# Fitting a minibinder to a Rap1a immunity protein

How does a small helical protein grip a surface where oily and charged groups lie side by side? On this bacterial Rap1a immunity protein domain-containing protein, tryptophans, isoleucines and valines sit among acids, amides and lysines. A binder must cover the nonpolar groups without stranding the polar ones away from water.

Target sequence: MKRTFLLTIAFLLPFLPLSGQCRAEMWVYGIGTISCEKLIQSVDTGVPGPELNLIVLSWVQGYVSAMSGWIEPMDKTSSNEITYSLDKYCRGNPSETIQVAADNIVGQLWIDNQKRNKP

Starting binder, 94 residues: SMEEEVRRLVEEALDYLEEYAPDPEDVEAAREAFEEIEAAGGLTPEAAIEVLDVFSSRLLRLAGKTSSGEVRKRALMAAFPLMYVKQEIEELLE

Predicted starting complex, target first:
Amino acid sequence: MKRTFLLTIAFLLPFLPLSGQCRAEMWVYGIGTISCEKLIQSVDTGVPGPELNLIVLSWVQGYVSAMSGWIEPMDKTSSNEITYSLDKYCRGNPSETIQVAADNIVGQLWIDNQKRNKP
Amino acid sequence: SMEEEVRRLVEEALDYLEEYAPDPEDVEAAREAFEEIEAAGGLTPEAAIEVLDVFSSRLLRLAGKTSSGEVRKRALMAAFPLMYVKQEIEELLE
């Protein structure tokens, strides 16, 4: 009984991660850096209203879509559910950024999957 | 009992923090917070929920501020289970 492929992969993986993963940088671009308060004020007053609201929603939808490939497994969701969750989170957390709200949504989708697949 | 179930869930949360949290000082701060609750009159669901909310929120905020992909991933891997444990405790109150 020989596991030669596992030894080969394991030997290379420690070398590669040490070289490539130590300095990985993350950055956030665009509307995700604004506060939840700014979104909620736009929703409530209508100023700037739909333009900002749609930009934020589109950004969050793209964020959740990208994260679904990295935070596995996640439950599927809908545009309407994202809109609802974003509004609810931001009203309770006005000082947080849109990115933090998006991560909260991703986390809830992960939790929903965990509850569905609970042994 | 309810307190025994809350204690079990809190220990599960501390295990997640110990495994994933980017900063070991956050693990110790959370442990101390739960110990303070227990000393002050017992590990109530409401108090445990508060602590879990504080630490999961700190981890989400860290994930949003860091330029490190590794730190971000670990922060999320810790935050999500804490949110899960918080919700499990909330369900005990329903």

All structures and binding changes here are a computational model's predictions, not laboratory observations. Substitutions are always in the binder, and each mutant is built from and compared with the running best, initially the starting design.

## R72S, L76I, F80Y and E91W

On binder helix 4, Arg72 and Leu76 meet target Asp103, Phe80 lies against target Ile71, Val106, Gly107 and Trp110, and Glu91 pairs with target Lys115. How do these substitutions change predicted affinity?

Result: They probably lower it sharply. No reliable bound arrangement emerges, so the damage cannot be assigned, though removing two salt bridges is a plausible cause.

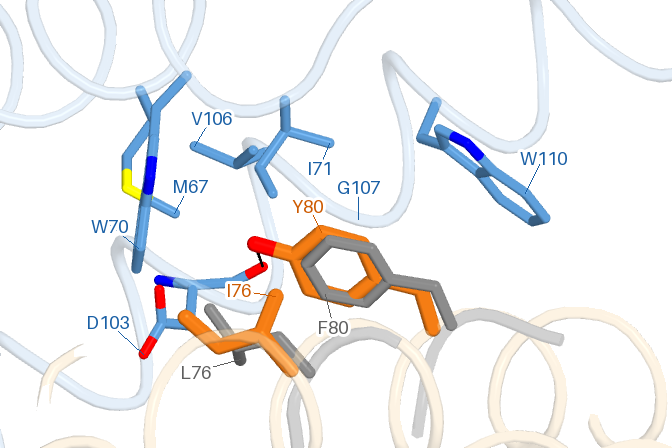
F80Y and L76I near target Ile71, Asp103 and Trp110, with old side chains gray, new ones orange and target residues blue. These views use one predicted model apiece and draw its polar contacts as dashes; only those that persist from model to model count as bonds in the text.

## R8E, V10A, A29L and P81L

Binder Pro81, in helix 4, touches target Trp110, while the other three, in helices 1 and 2, have no steady target partner. Does this set tend to improve or spoil modelled binding?

Result: It seems to do neither and is set aside. Binder Leu81 still meets target Trp110, and small gains and losses elsewhere may cancel.

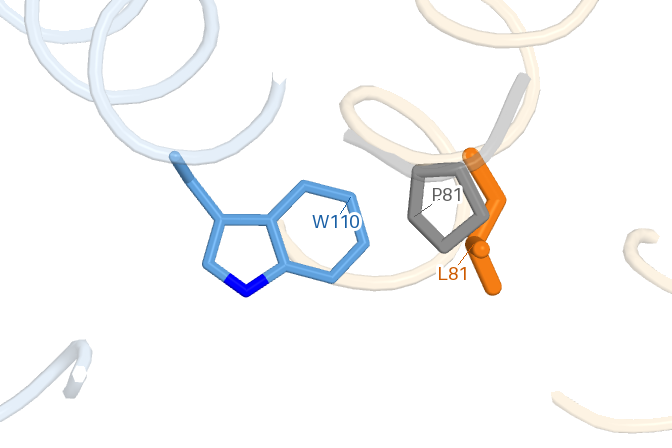
P81L beside target Trp110.

## G64S and G69L

Binder Gly64, in helix 3, grazes target Gln99, and Gly69, in helix 4, shares a backbone hydrogen bond with target Ala24. Is replacing them bad news for predicted binding?

Result: No, predicted binding rises, and this mutant becomes the running best. Ser64 rests against target Gln99, while binder Leu69 and Arg72 both reach target Trp70. Covering that broad indole ring probably helps, although neither substitution is tested alone.

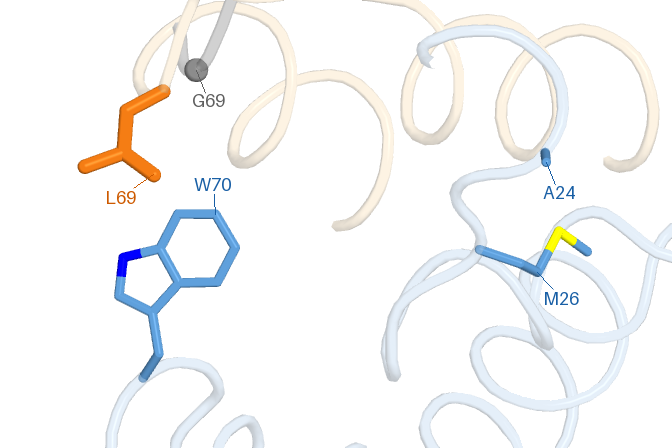
G69L with target Ala24, Met26 and Trp70.

## R61Q, L69F, R72Y and L76R

Binder Arg61, in helix 3, pairs with target Glu96, Leu69 covers target Trp70, and Arg72 and Leu76 meet target Asp103. Do these substitutions improve computed binding?

Result: No, computed binding is far worse, with no dependable placement. Tyrosine cannot replace the charge of binder Arg72, and an arginine one turn along apparently fails to compensate.

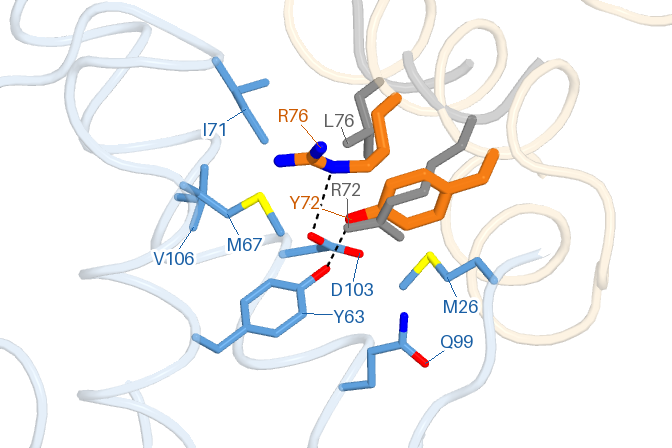
R72Y and L76R near target Met26, Tyr63 and Asp103.

## L69G and Q87E

Binder Leu69 lies on target Trp70, while Gln87, in helix 4, hydrogen-bonds to target Gln108 and touches target Ile111. How does this pair change predicted affinity?

Result: It probably lowers it. Glu87 keeps both contacts and adds a salt bridge to target Lys115, but Gly69 hardly reaches target Trp70. The lost nonpolar cover may outweigh the new charge pair.

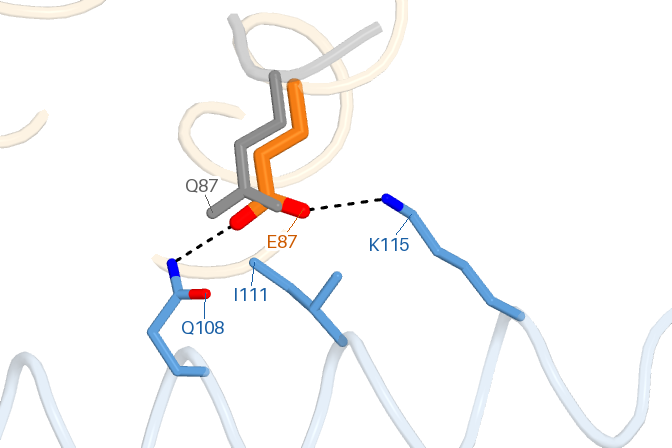
Q87E with target Gln108, Ile111 and Lys115.

## R61S and M83Q

Binder Arg61 pairs with target Glu96, and Met83, in helix 4, spans target Asn104, Gly107 and Ile111. Do these replacements tend to help or harm modelled binding?

Result: They seem to do neither, so the running best stands. Ser61 loses steady contact, and Gln83 trades packing for a hydrogen bond to target Asn104. Either that bond compensates or the lost contacts matter little.

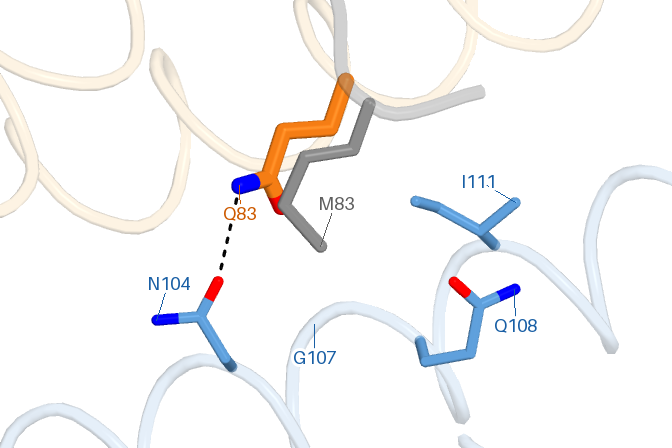
M83Q among target Asn104, Gly107 and Ile111.

## R61Y, F80L, Y84F and Q87V

Binder Arg61 pairs with target Glu96. Along helix 4, Phe80 and Tyr84 share target Trp110, and Gln87 bonds to target Gln108. Is changing all four bad news for predicted binding?

Result: Yes, predicted binding suffers greatly, and the binder's position becomes uncertain. Losing a ring, a hydroxyl and an amide together may cost both packing and polar complementarity.

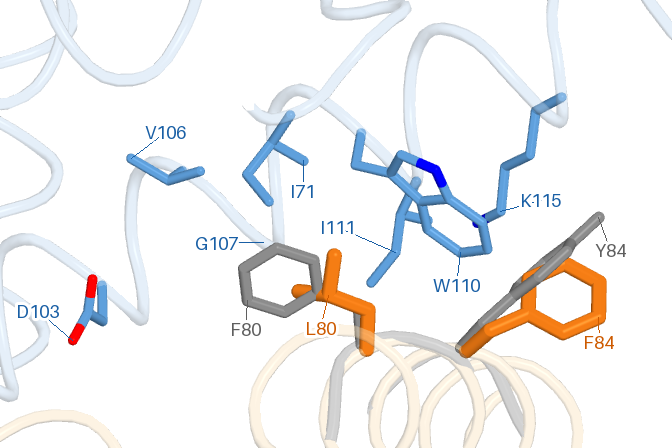
F80L and Y84F, laid onto the earlier design's pose, near target Val106, Trp110 and Ile111.

## L60W, S64Q, F80L and Y84W

On binder helix 3, Leu60 touches target Val100 and Ser64 touches target Gln99, while binder Phe80 and Tyr84 meet target Trp110. Does this combination improve computed binding?

Result: No, computed binding falls steeply, without a trustworthy complex. Three larger side chains may crowd the interface, while leucine may underfill the space left by binder Phe80.

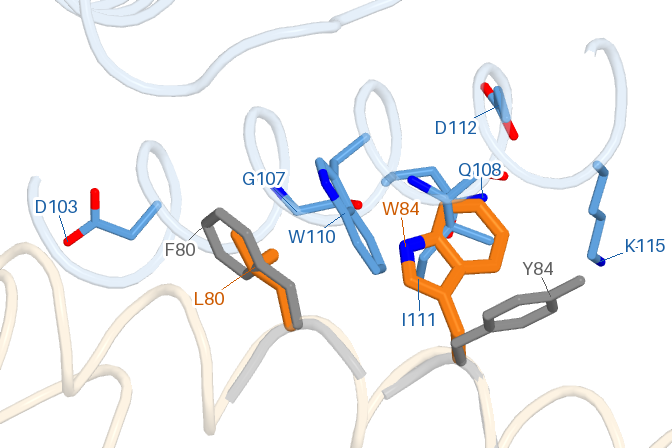
Y84W and F80L, overlaid on the earlier design's pose, near target Gly107, Trp110 and Ile111.

## R61Y, L76W, F80Y and Y84I

Binder Arg61 meets target Glu96, Leu76 meets target Asp103, and Phe80 and Tyr84 cover the patch around target Trp110. What happens to predicted affinity?

Result: It probably drops a long way, and no clear binding geometry remains. Tryptophan may be too bulky at binder position 76, and the hydroxyl of Tyr80 may lack a partner in its nonpolar surroundings.

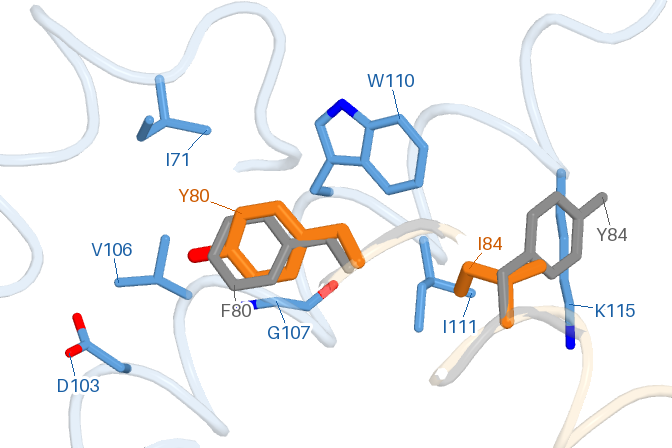
F80Y and Y84I, placed on the earlier design's pose, near target Ile71, Trp110 and Ile111.

## L60A, L69G, K73Y and P81A

Binder Leu60 touches target Val100. In helix 4, Leu69 and Lys73 share target Trp70, and Pro81 meets target Trp110. Does this set tend to improve or spoil modelled binding?

Result: Apparently neither, and it is not kept. Ala60, Gly69 and Ala81 lose most or all contact, but Tyr73 covers target Trp70 and Ile71, and binder Met77 reaches target Trp110. That new packing may offset the missing leucines.

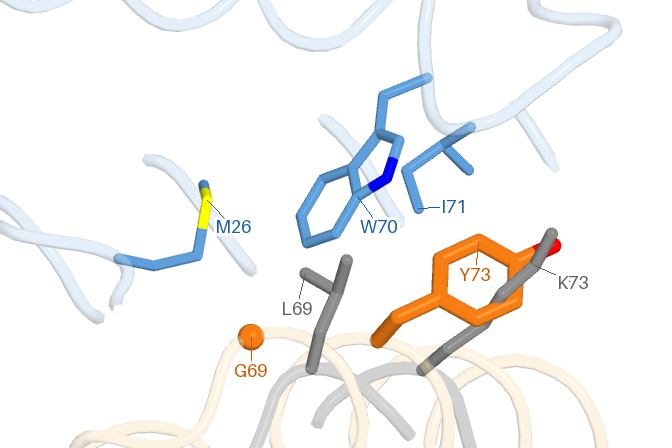
K73Y and L69G with target Met26, Trp70 and Ile71.

## L60Q, S64Q, L76E and Q87A

Binder Leu60, Ser64, Leu76 and Gln87 contact target Val100, Gln99, Asp103 and Gln108, respectively. Are these substitutions bad news for predicted binding?

Result: Yes, predicted binding suffers badly, and the model cannot settle on a placement. Glu76 would put one acid beside another, target Asp103, so repulsion may contribute.

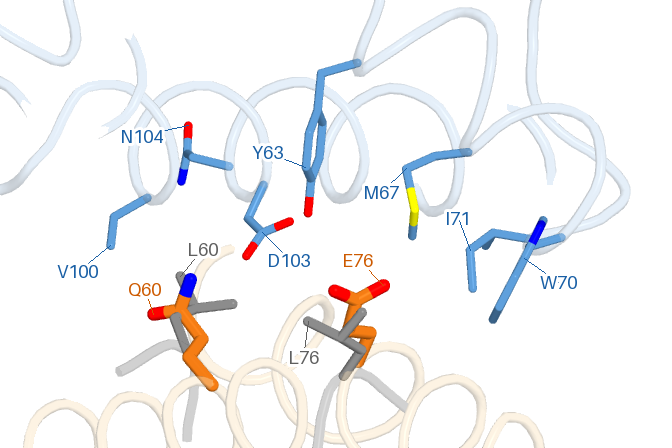
L76E and L60Q near target Val100, Asp103 and Asn104.

## L69I, R72Q, L76V and M83R

Along binder helix 4, Leu69 covers target Trp70, Arg72 and Leu76 meet target Asp103, and Met83 lies over target Gly107 and Ile111. Does this mutant improve computed binding?

Result: No, computed binding is much weaker, with no reliable structure of the pair. Possible causes include the lost charge at binder position 72 and two beta-branched residues, which suit helices less well than leucine.

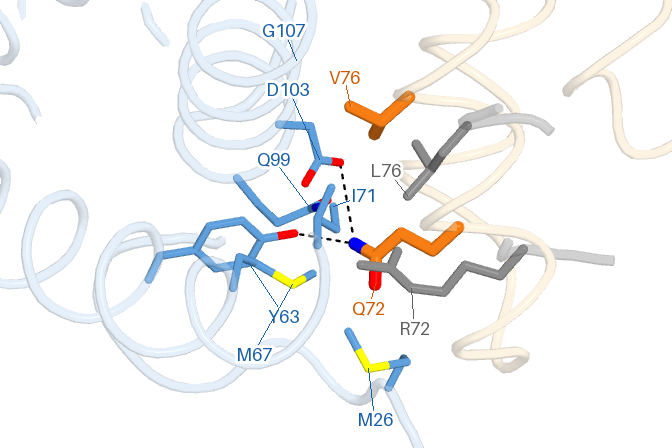
R72Q and L76V near target Tyr63, Met67 and Asp103.

## A29I, A40L, R61K and L92E

Binder Arg61 pairs with target Glu96. Binder Ala29 and Ala40, in helix 2, and Leu92, in helix 4, make no lasting target contact. How does this set change predicted affinity?

Result: It probably raises it, and the mutant becomes the running best. Lys61 keeps the salt bridge and also nestles against target Glu96. Binder Met77 gains target Trp110, while binder Met83 leaves target Asn104. These modest changes do not clearly explain the gain.

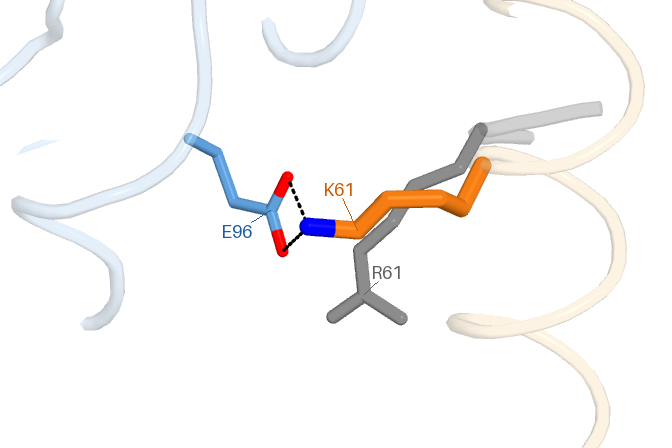
R61K beside target Glu96.

## S67A and R72Q

Ser67, in a binder loop, brushes target Ala24, Glu25 and Met26. Binder Arg72 touches target Met26 and Trp70, hydrogen-bonds to target Tyr63 and pairs with target Asp103. Do these substitutions tend to help or harm modelled binding?

Result: They tend to harm it. Ala67 remains peripheral, while Gln72 keeps target Tyr63 and Trp70 but loses the salt bridge. The binder shifts, breaking helix 3 contacts, which suggests that the arginine's charge helps position it.

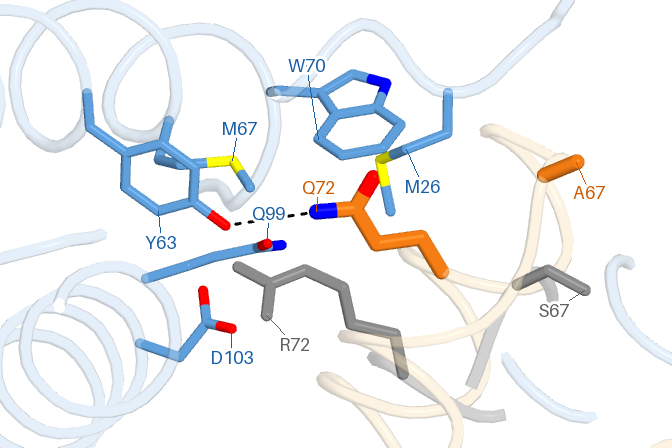
R72Q and S67A with target Met26, Tyr63, Trp70 and Asp103.

## R72Q and K73M

Binder Arg72 pairs with target Asp103. Its neighbour Lys73 lies against target Trp70 and Ile71 and hydrogen-bonds to that tryptophan's backbone. Is removing both charges bad news for predicted binding?

Result: Yes, predicted binding suffers severely. The binder shifts, with Gln72 holding only target Tyr63. Met73 touches target Met67 and Trp70, but its side chain cannot donate a hydrogen bond, which probably compounds the lost salt bridge.

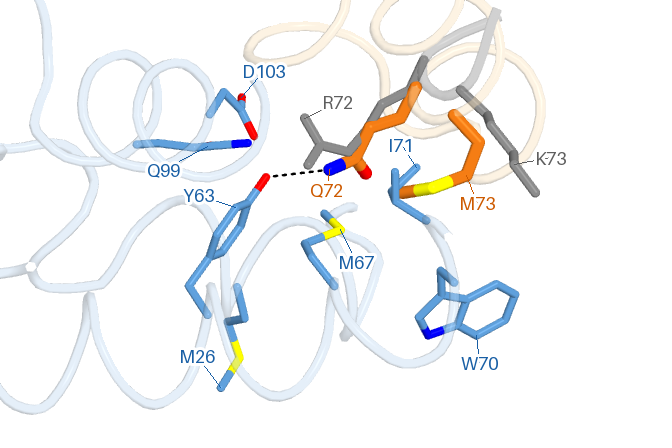
R72Q and K73M with target Tyr63, Met67, Trp70 and Asp103.

## L60G and E88Q

Binder Leu60 rests on target Val100 and Asn104, and Glu88, in helix 4, pairs with target Lys118. Does this pair improve computed binding?

Result: No, computed binding worsens. Gly60 makes no steady contact, and Gln88 only skims target Lys118. Since an earlier mutant tolerates alanine at position 60, glycine's flexibility or the lost salt bridge may matter more than the missing packing.

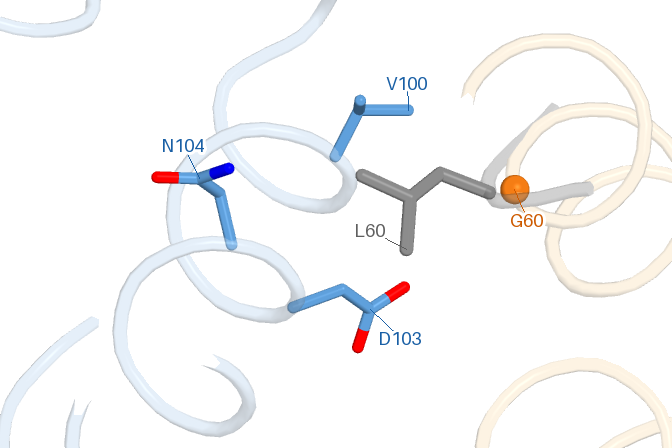
L60G near target Val100, Asp103 and Asn104.

## E32R, L69S, M83F and Q87R

Binder Glu32, in helix 2, has no steady target partner. Binder Leu69 covers target Ala24, Met26 and Trp70, Met83 meets target Gly107 and Ile111, and Gln87 bonds to target Gln108. How does predicted affinity respond?

Result: It probably falls sharply, leaving the bound arrangement uncertain. Serine would offer little nonpolar cover, phenylalanine may crowd the target helix, and arginine may repel target Lys115.

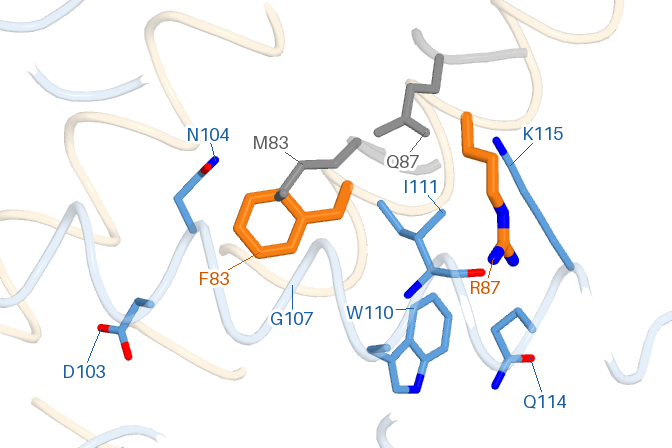
Q87R and M83F, laid onto the earlier design's pose, near target Gly107, Ile111 and Lys115.

## M2E, K61V, P81K and V85T

Binder Lys61 pairs with target Glu96, and Pro81 touches target Trp110. Binder Met2, in helix 1, and Val85, in helix 4, lack steady target contacts. Does this set tend to improve or spoil modelled binding?

Result: It tends to improve it, giving a new running best. Val61 only grazes target Glu96 and Val100, and Lys81 scarcely meets target Trp110, so these contacts do not explain the gain. Removing proline might steady helix 4, but earlier mutants carrying P81L or P81A are neutral.

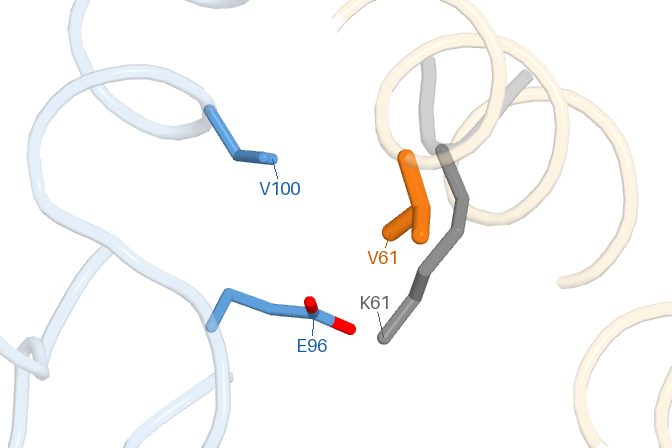
K61V beside target Glu96 and Val100.

## The resulting design

The overall best carries M2E, A29I, A40L, R61V, G64S, G69L, P81K, V85T and L92E. It is predicted to bind far better than the start, through a confidently modelled interface in which binder Arg58 now pairs with target Glu96.

Final sequence: SEEEEVRRLVEEALDYLEEYAPDPEDVEIAREAFEEIEALGGLTPEAAIEVLDVFSSRLLVLASKTSSLEVRKRALMAAFKLMYTKQEIEEELE

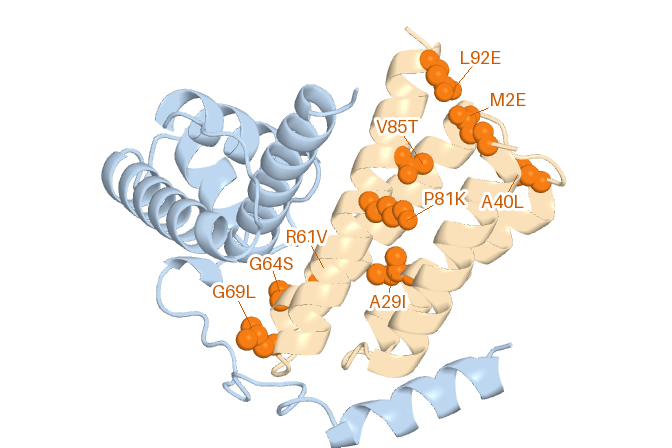
The final complex, with the target pale blue, the binder pale orange and side chains that differ from the start as orange spheres.

## What does this target want from a binder?

The predictions favor a helix with a nonpolar middle and charged partners toward either end. The best-supported choice is binder Arg72, which joins target Tyr63, Trp70 and Asp103: every mutant replacing it loses predicted affinity. Beside it, binder Leu69 and Lys73 cover target Trp70, the lysine adding a bond to its backbone.

In the middle, the predictions favor binder Leu76, Phe80 and Tyr84 along the target helix from Asp103 to Lys115, although these are only ever changed alongside other residues. Farther on, the amide of binder Gln87 suits target Gln108, and the acids Glu88 and Glu91 match target Lys118 and Lys115. From helix 3, Leu60 adds packing on target Val100, while binder positions 61 and 81 accept varied side chains.

The predictions argue against neutralizing binder position 72, uncovering target Trp70, placing an acid against target Asp103, or reshaping several central side chains at once.